# Refining an antibody against a carrier domain-containing protein

The target is a carrier domain-containing protein from Pseudomonadota, and the sequence used may represent a single domain. Its site comprises helices and adjoining loops that mix hydrophobic and acidic side chains.

Target sequence: MELAEITKTVISLARKVDEKNITLTPESALVADLGLESVQIIEFLCEVEDHFDIVIGEDSLADVVTVSDLAELVYHLSREKKL

Starting antibody variable domains: VH: QVQLPESGPRLVKPSETLSLTCSVSGESISRGNQFWTWIRQHPGKGLEWIGNILYNGRTRYSPSLKTRLTISIDTSKNQFYLRLNSATAADTAVYYCARLKLVPFGGFLGYLIMDVWGQGTTVTVSS VL: DIVMTQSPLSLPVTPGEPASISCRSSQSSPPYSKYNYVDWYLQKPGQSPQLLIYLDSNRFSGVPDRFSGSGSGTYFTLKISRVEAEDVGVYYCMQASQGLRTFGQGTKVEIK

Residues are numbered sequentially along each chain, rather than by an antibody convention. All structures are predicted, and all outcomes come from computed interface scores rather than measurements. Each mutant is made from, and compared with, the reference: the best design so far.

## 1. Light-chain Y32F and G99L

Light-chain Tyr32 rests against target Leu73 and His76, while Gly99 grazes target Gly57 and Glu58. The mutant is far inferior by the score and yields no reliable binding arrangement. Either the missing hydroxyl or the added leucine bulk could be responsible.

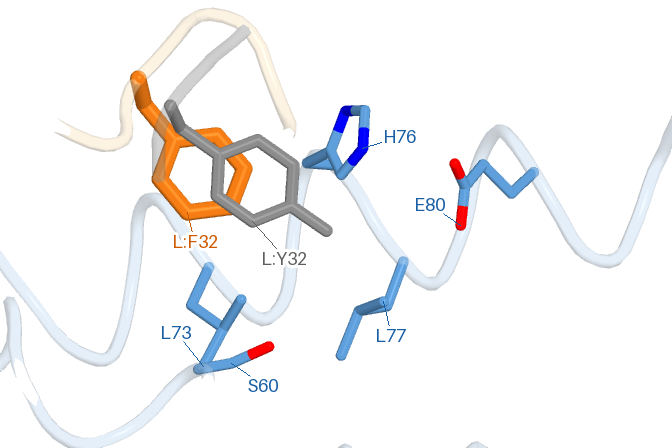
Light-chain Y32F is shown with the old side chain gray, the new one orange, and target residues, including Leu73, His76 and Glu80, blue. Throughout, dashed lines are the polar contacts of just the one model drawn; some don't hold up in repeat predictions, and the text doesn't count them.

## 2. Heavy-chain G32W and L102V

Heavy-chain Gly32 lightly contacts target Ser38, Val39 and Ile42, and Leu102 packs against target Ser38, Ile41 and Ile42. By the score, this pair is markedly inferior. The complex cannot be modelled with confidence; tryptophan may crowd the helix, or valine may fall short of it.

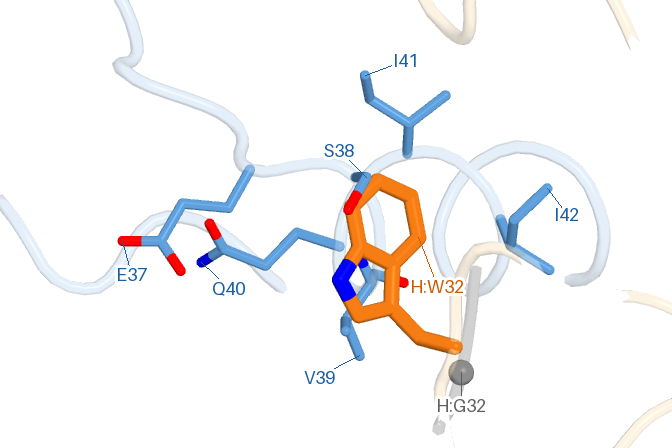
Heavy-chain G32W is overlaid on the reference pose near target Ser38, Val39 and Ile42.

## 3. Heavy-chain R58S and F108I

Heavy-chain Arg58 lies against target Cys46 and forms a salt bridge with Asp50. Heavy-chain Phe108 covers target Ala62 and Val65. The result is greatly inferior, with the antibody's placement uncertain. Losing a positive charge beside an acidic helix is a plausible cause, though neither substitution is tested alone.

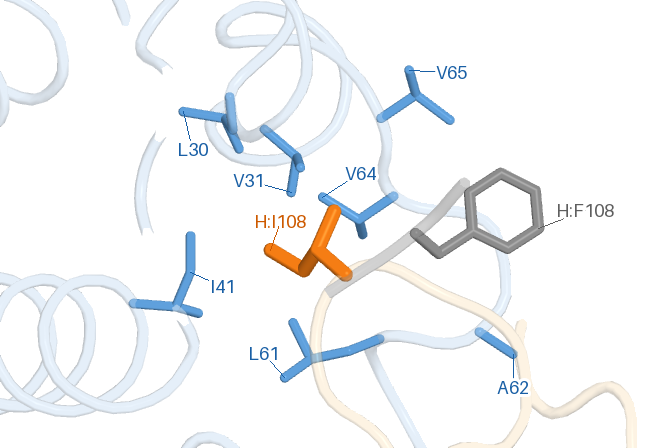
Heavy-chain F108I appears with target Ala62, Val64 and Val65.

## 4. Light-chain Y37G and G99Y

Light-chain Tyr37 contacts target Asp59 and Ser60 and hydrogen-bonds to the Ala62 backbone. Light-chain Gly99 skims target Gly57 and Glu58. This mutant proves far inferior, and no dependable pose emerges. Glycine might loosen the first loop, or tyrosine might not fit at position 99.

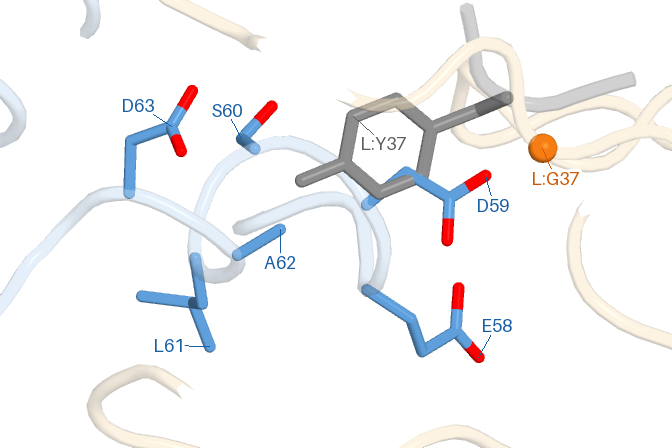
Light-chain Y37G is drawn beside target Asp59, Ser60 and Ala62.

## 5. Heavy-chain L109Y and light-chain G99Y

Heavy-chain Leu109 sits among target Ile41, Leu61 and Val64, while light-chain Gly99 borders target Gly57 and Glu58. The score marks the mutant as much inferior, and its pose is unresolved. Either ring could cause crowding. Every mutant enlarging light-chain Gly99 has so far fared poorly, but always alongside another substitution. The starting design remains the reference.

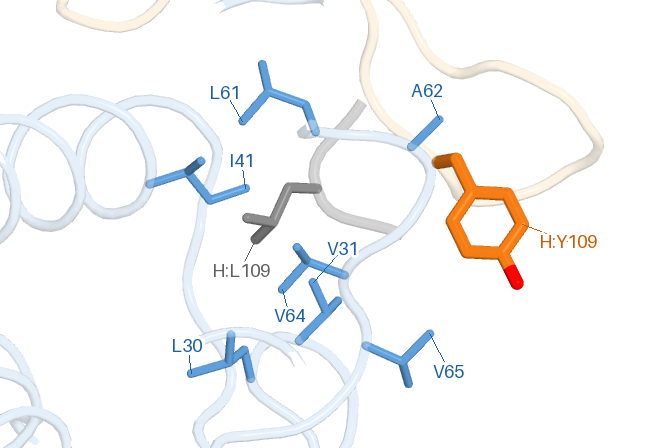
Heavy-chain L109Y is superimposed on the reference pose among target Ile41, Leu61 and Val64.

## 6. Heavy-chain G107Q and light-chain Q98K

Heavy-chain Gly107 scarcely reaches target Val31, and light-chain Gln98 hydrogen-bonds through its backbone to target Asp59. The mutant is superior by the score and becomes the reference.

Gln107 now packs against target Val65. Lys98 keeps the backbone bond and adds a salt bridge to target Glu80, while heavy-chain Leu109 gains a backbone-to-backbone bond with target Leu61. Added packing and charge pairing may both contribute.

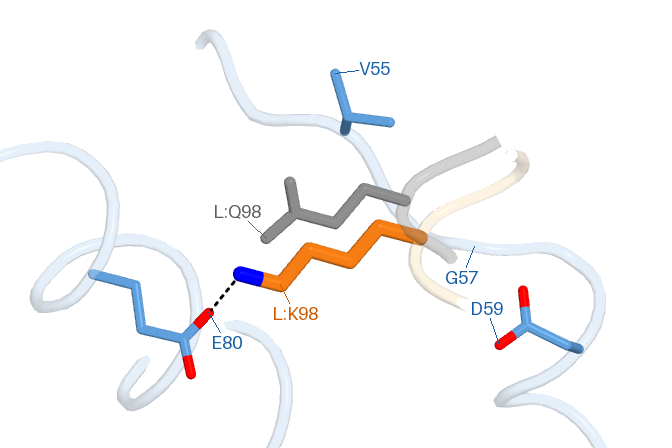
Light-chain Q98K is shown with target Asp59 and Glu80.

## 7. Heavy-chain L112F and light-chain Y35H

Heavy-chain Leu112 contacts target Glu58, and light-chain Tyr35 lies over target Ala62 and Asp63. This combination scores as superior, so both substitutions are carried forward.

Phe112 spans target Ile42, Glu58 and Leu61, although heavy-chain Phe35 and Leu102 lose their packing against Ile42. His35 hydrogen-bonds to the target Ala62 backbone, and light-chain Lys34 and Tyr37 gain bonds to the target Asp63 backbone. The benefit may come from the ring's reach, these polar contacts, or both.

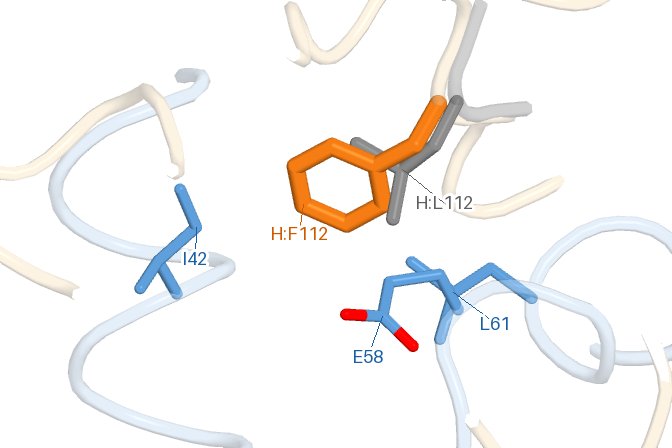
Heavy-chain L112F appears beside target Ile42, Glu58 and Leu61.

## 8. Heavy-chain G110E and light-chain K34N

Heavy-chain Gly110 shares a backbone hydrogen bond with target Ala62. Light-chain Lys34 packs against and hydrogen-bonds to target Asp63, and pairs with Asp69. The mutant is far inferior to the reference.

Both new residues keep the bonds made by their backbones, but the lysine's other contacts disappear, and heavy-chain Leu102 loses target Ile41. Removing a positive charge while adding a negative one probably suits this acidic surface poorly.

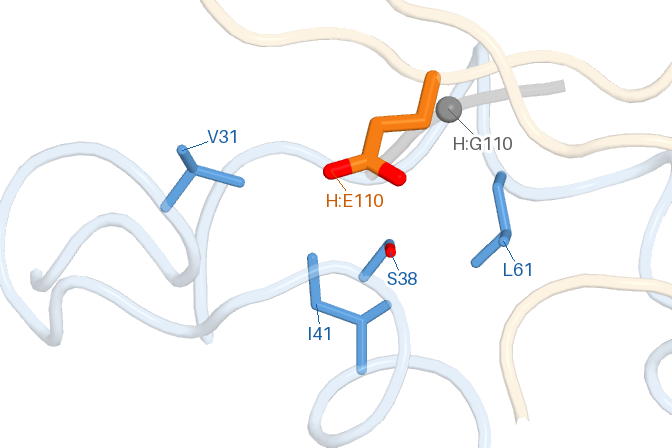
Heavy-chain G110E is drawn with target Val31, Ser38, Ile41 and Leu61.

## 9. Heavy-chain L100S and light-chain G99K

Heavy-chain Leu100 brushes target Glu58, and in the current reference light-chain Gly99 makes a backbone hydrogen bond to target Asp59. By the score, the mutant is inferior.

Ser100 remains marginal, Lys99 finds no lasting target contact, and light-chain Tyr32 loses its bond to target Glu80. Despite some contacts gained elsewhere, the result fits a preference for glycine at position 99. Positive charge seemingly needs a partner within reach.

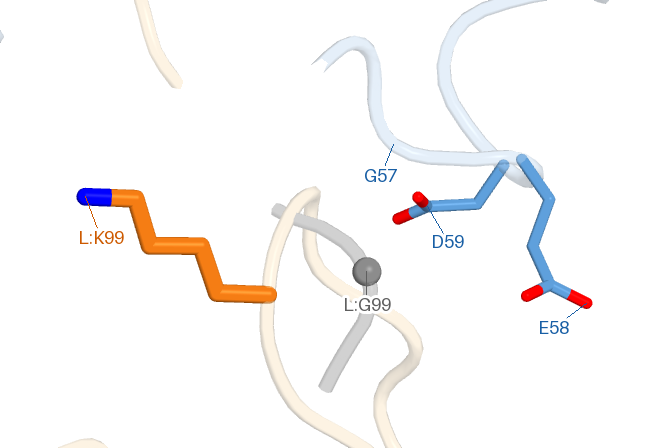
Light-chain G99K is shown near target Gly57, Glu58 and Asp59.

## 10. Heavy-chain R58N and L109I

Heavy-chain Arg58 contacts target Cys46 and forms salt bridges with Glu49 and Asp50. Heavy-chain Leu109 nestles among target Leu30, Ile41, Leu61 and Val64, bonding to the backbones of the latter two. A greatly inferior score follows.

Asn58 makes neither salt bridge, and Ile109 loses target Leu30 and the backbone bond to Leu61. The missing charge probably matters, and isoleucine, which branches closer to the backbone, may fit less well.

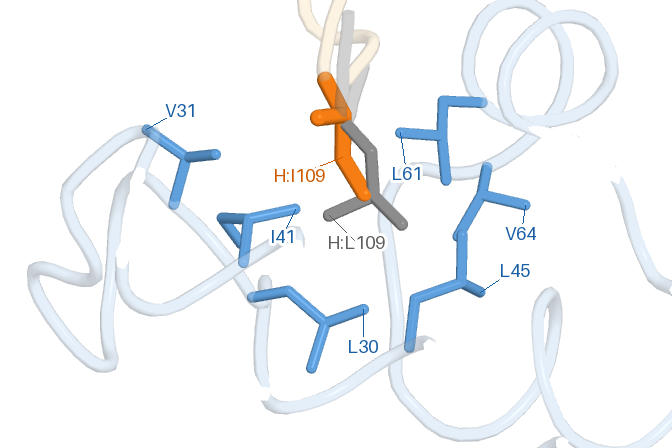
Heavy-chain L109I appears among target Leu30, Ile41, Leu61 and Val64.

## 11. Heavy-chain F112L and light-chain R101Y

Heavy-chain Phe112 contacts target Ile42, Glu58 and Leu61, while light-chain Arg101 forms a salt bridge with that glutamate. The score is essentially unchanged, and the reference stands.

Tyr101 only grazes target Glu58, and Leu112 gives up target Ile42. However, heavy-chain Phe35 and Leu102 regain Ile42, suggesting that neighbours compensate.

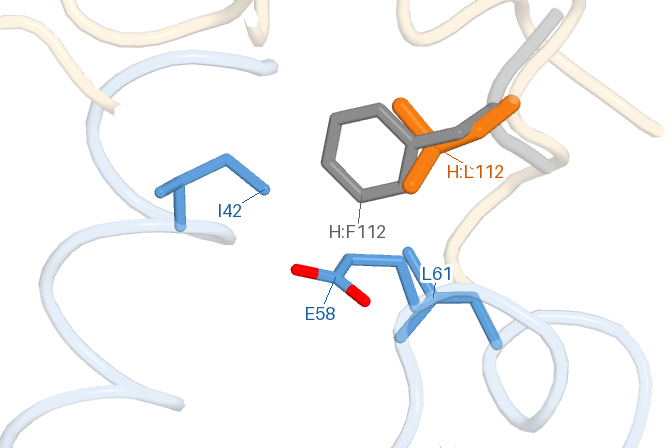
Heavy-chain F112L is drawn with target Ile42, Glu58 and Leu61.

## 12. Heavy-chain F108G and light-chain Y37A

Heavy-chain Phe108 lies along target Ala62 through Val65. Light-chain Tyr37 packs against target Asp59, Ser60, Ala62 and Asp63, hydrogen-bonding to most of them. The mutant emerges superior by the score and becomes the reference.

Both small replacements touch the target only lightly, and light-chain His35 exchanges its bond to the target Ala62 backbone for one to Asp63. The contacts do not explain the gain. Removing both rings may relieve crowding, and it suggests that their loss need not account for mutants 3 and 4.

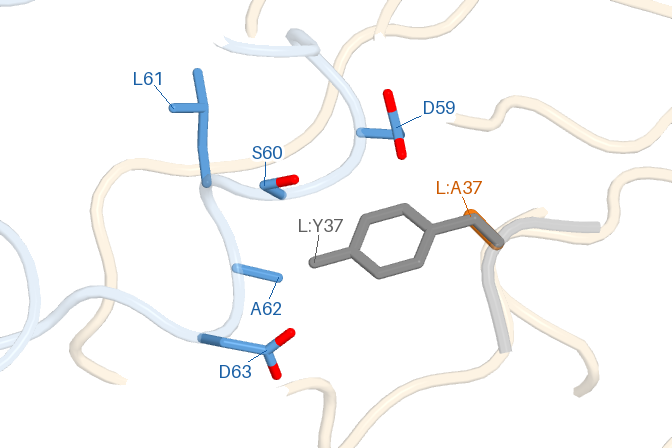
Light-chain Y37A is shown beside target Asp59, Ser60, Ala62 and Asp63.

## 13. Heavy-chain R31I and G32M

Heavy-chain Arg31 and Gly32 both skim target Val39, and the glycine also brushes target Ile42. This pair ranks as inferior. Met32 packs against Val39, but Ile31 has no persistent target contact. The extra packing may not repay the loss of arginine's charge or glycine's flexibility.

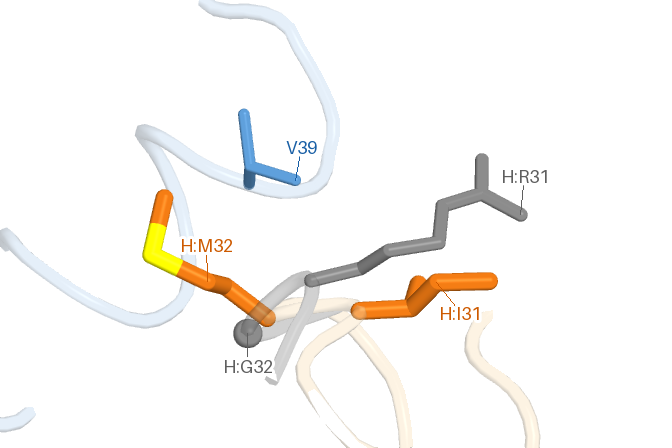
Heavy-chain R31I and G32M appear with target Val39.

## 14. Heavy-chain R58V and F112L

Heavy-chain Arg58 engages target Cys46, Glu49 and Asp50, while Phe112 rests on target Ile42, Glu58 and Leu61. Judged by the score, the mutant is inferior.

Val58 loses steady contact with the target, and Leu112 retains only target Glu58. Because F112L is tolerated in mutant 11, albeit in a different background, the lost salt bridges are the likelier cause.

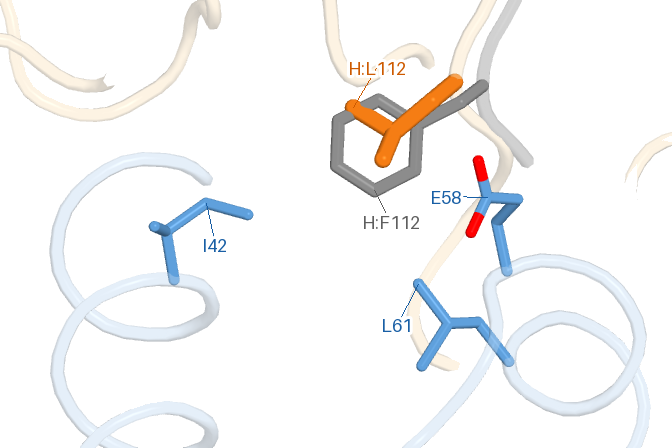
Heavy-chain F112L is shown near target Ile42, Glu58 and Leu61.

## 15. Light-chain H35S and K98T

Light-chain His35 contacts target Ala62 and hydrogen-bonds to Asp63. Light-chain Lys98 bonds to target Asp59 and pairs with Glu80. The mutant scores about level with the reference, which is retained.

Ser35 bonds to target Asp63 through both backbone and side chain. Thr98 makes only glancing contacts, and light-chain Gly99 loses its bond to target Asp59. Gains at one position may offset losses at the other.

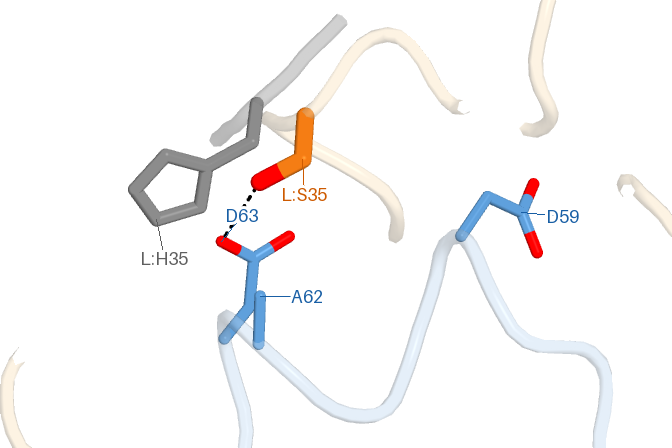
Light-chain H35S is drawn beside target Asp59, Ala62 and Asp63.

## The resulting design

Mutant 12 is the best overall, far superior by the score to the starting antibody, and its interface is confidently predicted. It carries heavy-chain G107Q, F108G and L112F with light-chain Y35H, Y37A and Q98K.

Final sequence: VH: QVQLPESGPRLVKPSETLSLTCSVSGESISRGNQFWTWIRQHPGKGLEWIGNILYNGRTRYSPSLKTRLTISIDTSKNQFYLRLNSATAADTAVYYCARLKLVPFGQGLGYFIMDVWGQGTTVTVSS VL: DIVMTQSPLSLPVTPGEPASISCRSSQSSPPYSKHNAVDWYLQKPGQSPQLLIYLDSNRFSGVPDRFSGSGSGTYFTLKISRVEAEDVGVYYCMQASKGLRTFGQGTKVEIK

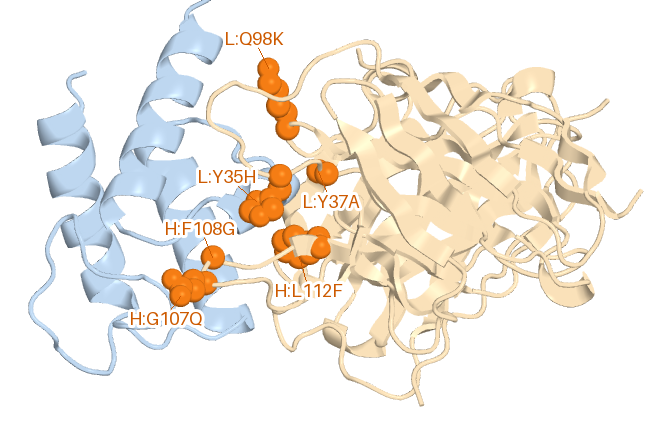
The final complex shows the target in pale blue, the antibody in pale orange, and side chains that differ from the start as orange spheres.

## What the target asks of a binder

The predictions favor a hydrophobic centre flanked by well-placed positive charges, although paired substitutions leave individual roles inferred. Heavy-chain Leu109 fits among target Leu30, Ile41, Leu61 and Val64, supported by heavy-chain Leu102 and a hydrophobic residue at 112. Heavy-chain Arg58 complements target Glu49 and Asp50.

In the light chain, the favored pattern keeps Tyr32 against target Leu73 and His76, with Lys34 and a modest hydrogen-bonding side chain at 35 facing target Asp63. The salt bridges of light-chain Lys98 and Arg101 appear more replaceable. Small residues are favored jointly at heavy-chain 108 and light-chain 37.

The predictions argue against enlarging light-chain Gly99 or heavy-chain Gly32, replacing heavy-chain Arg58 or Leu109, and bringing more negative charge to this acidic site.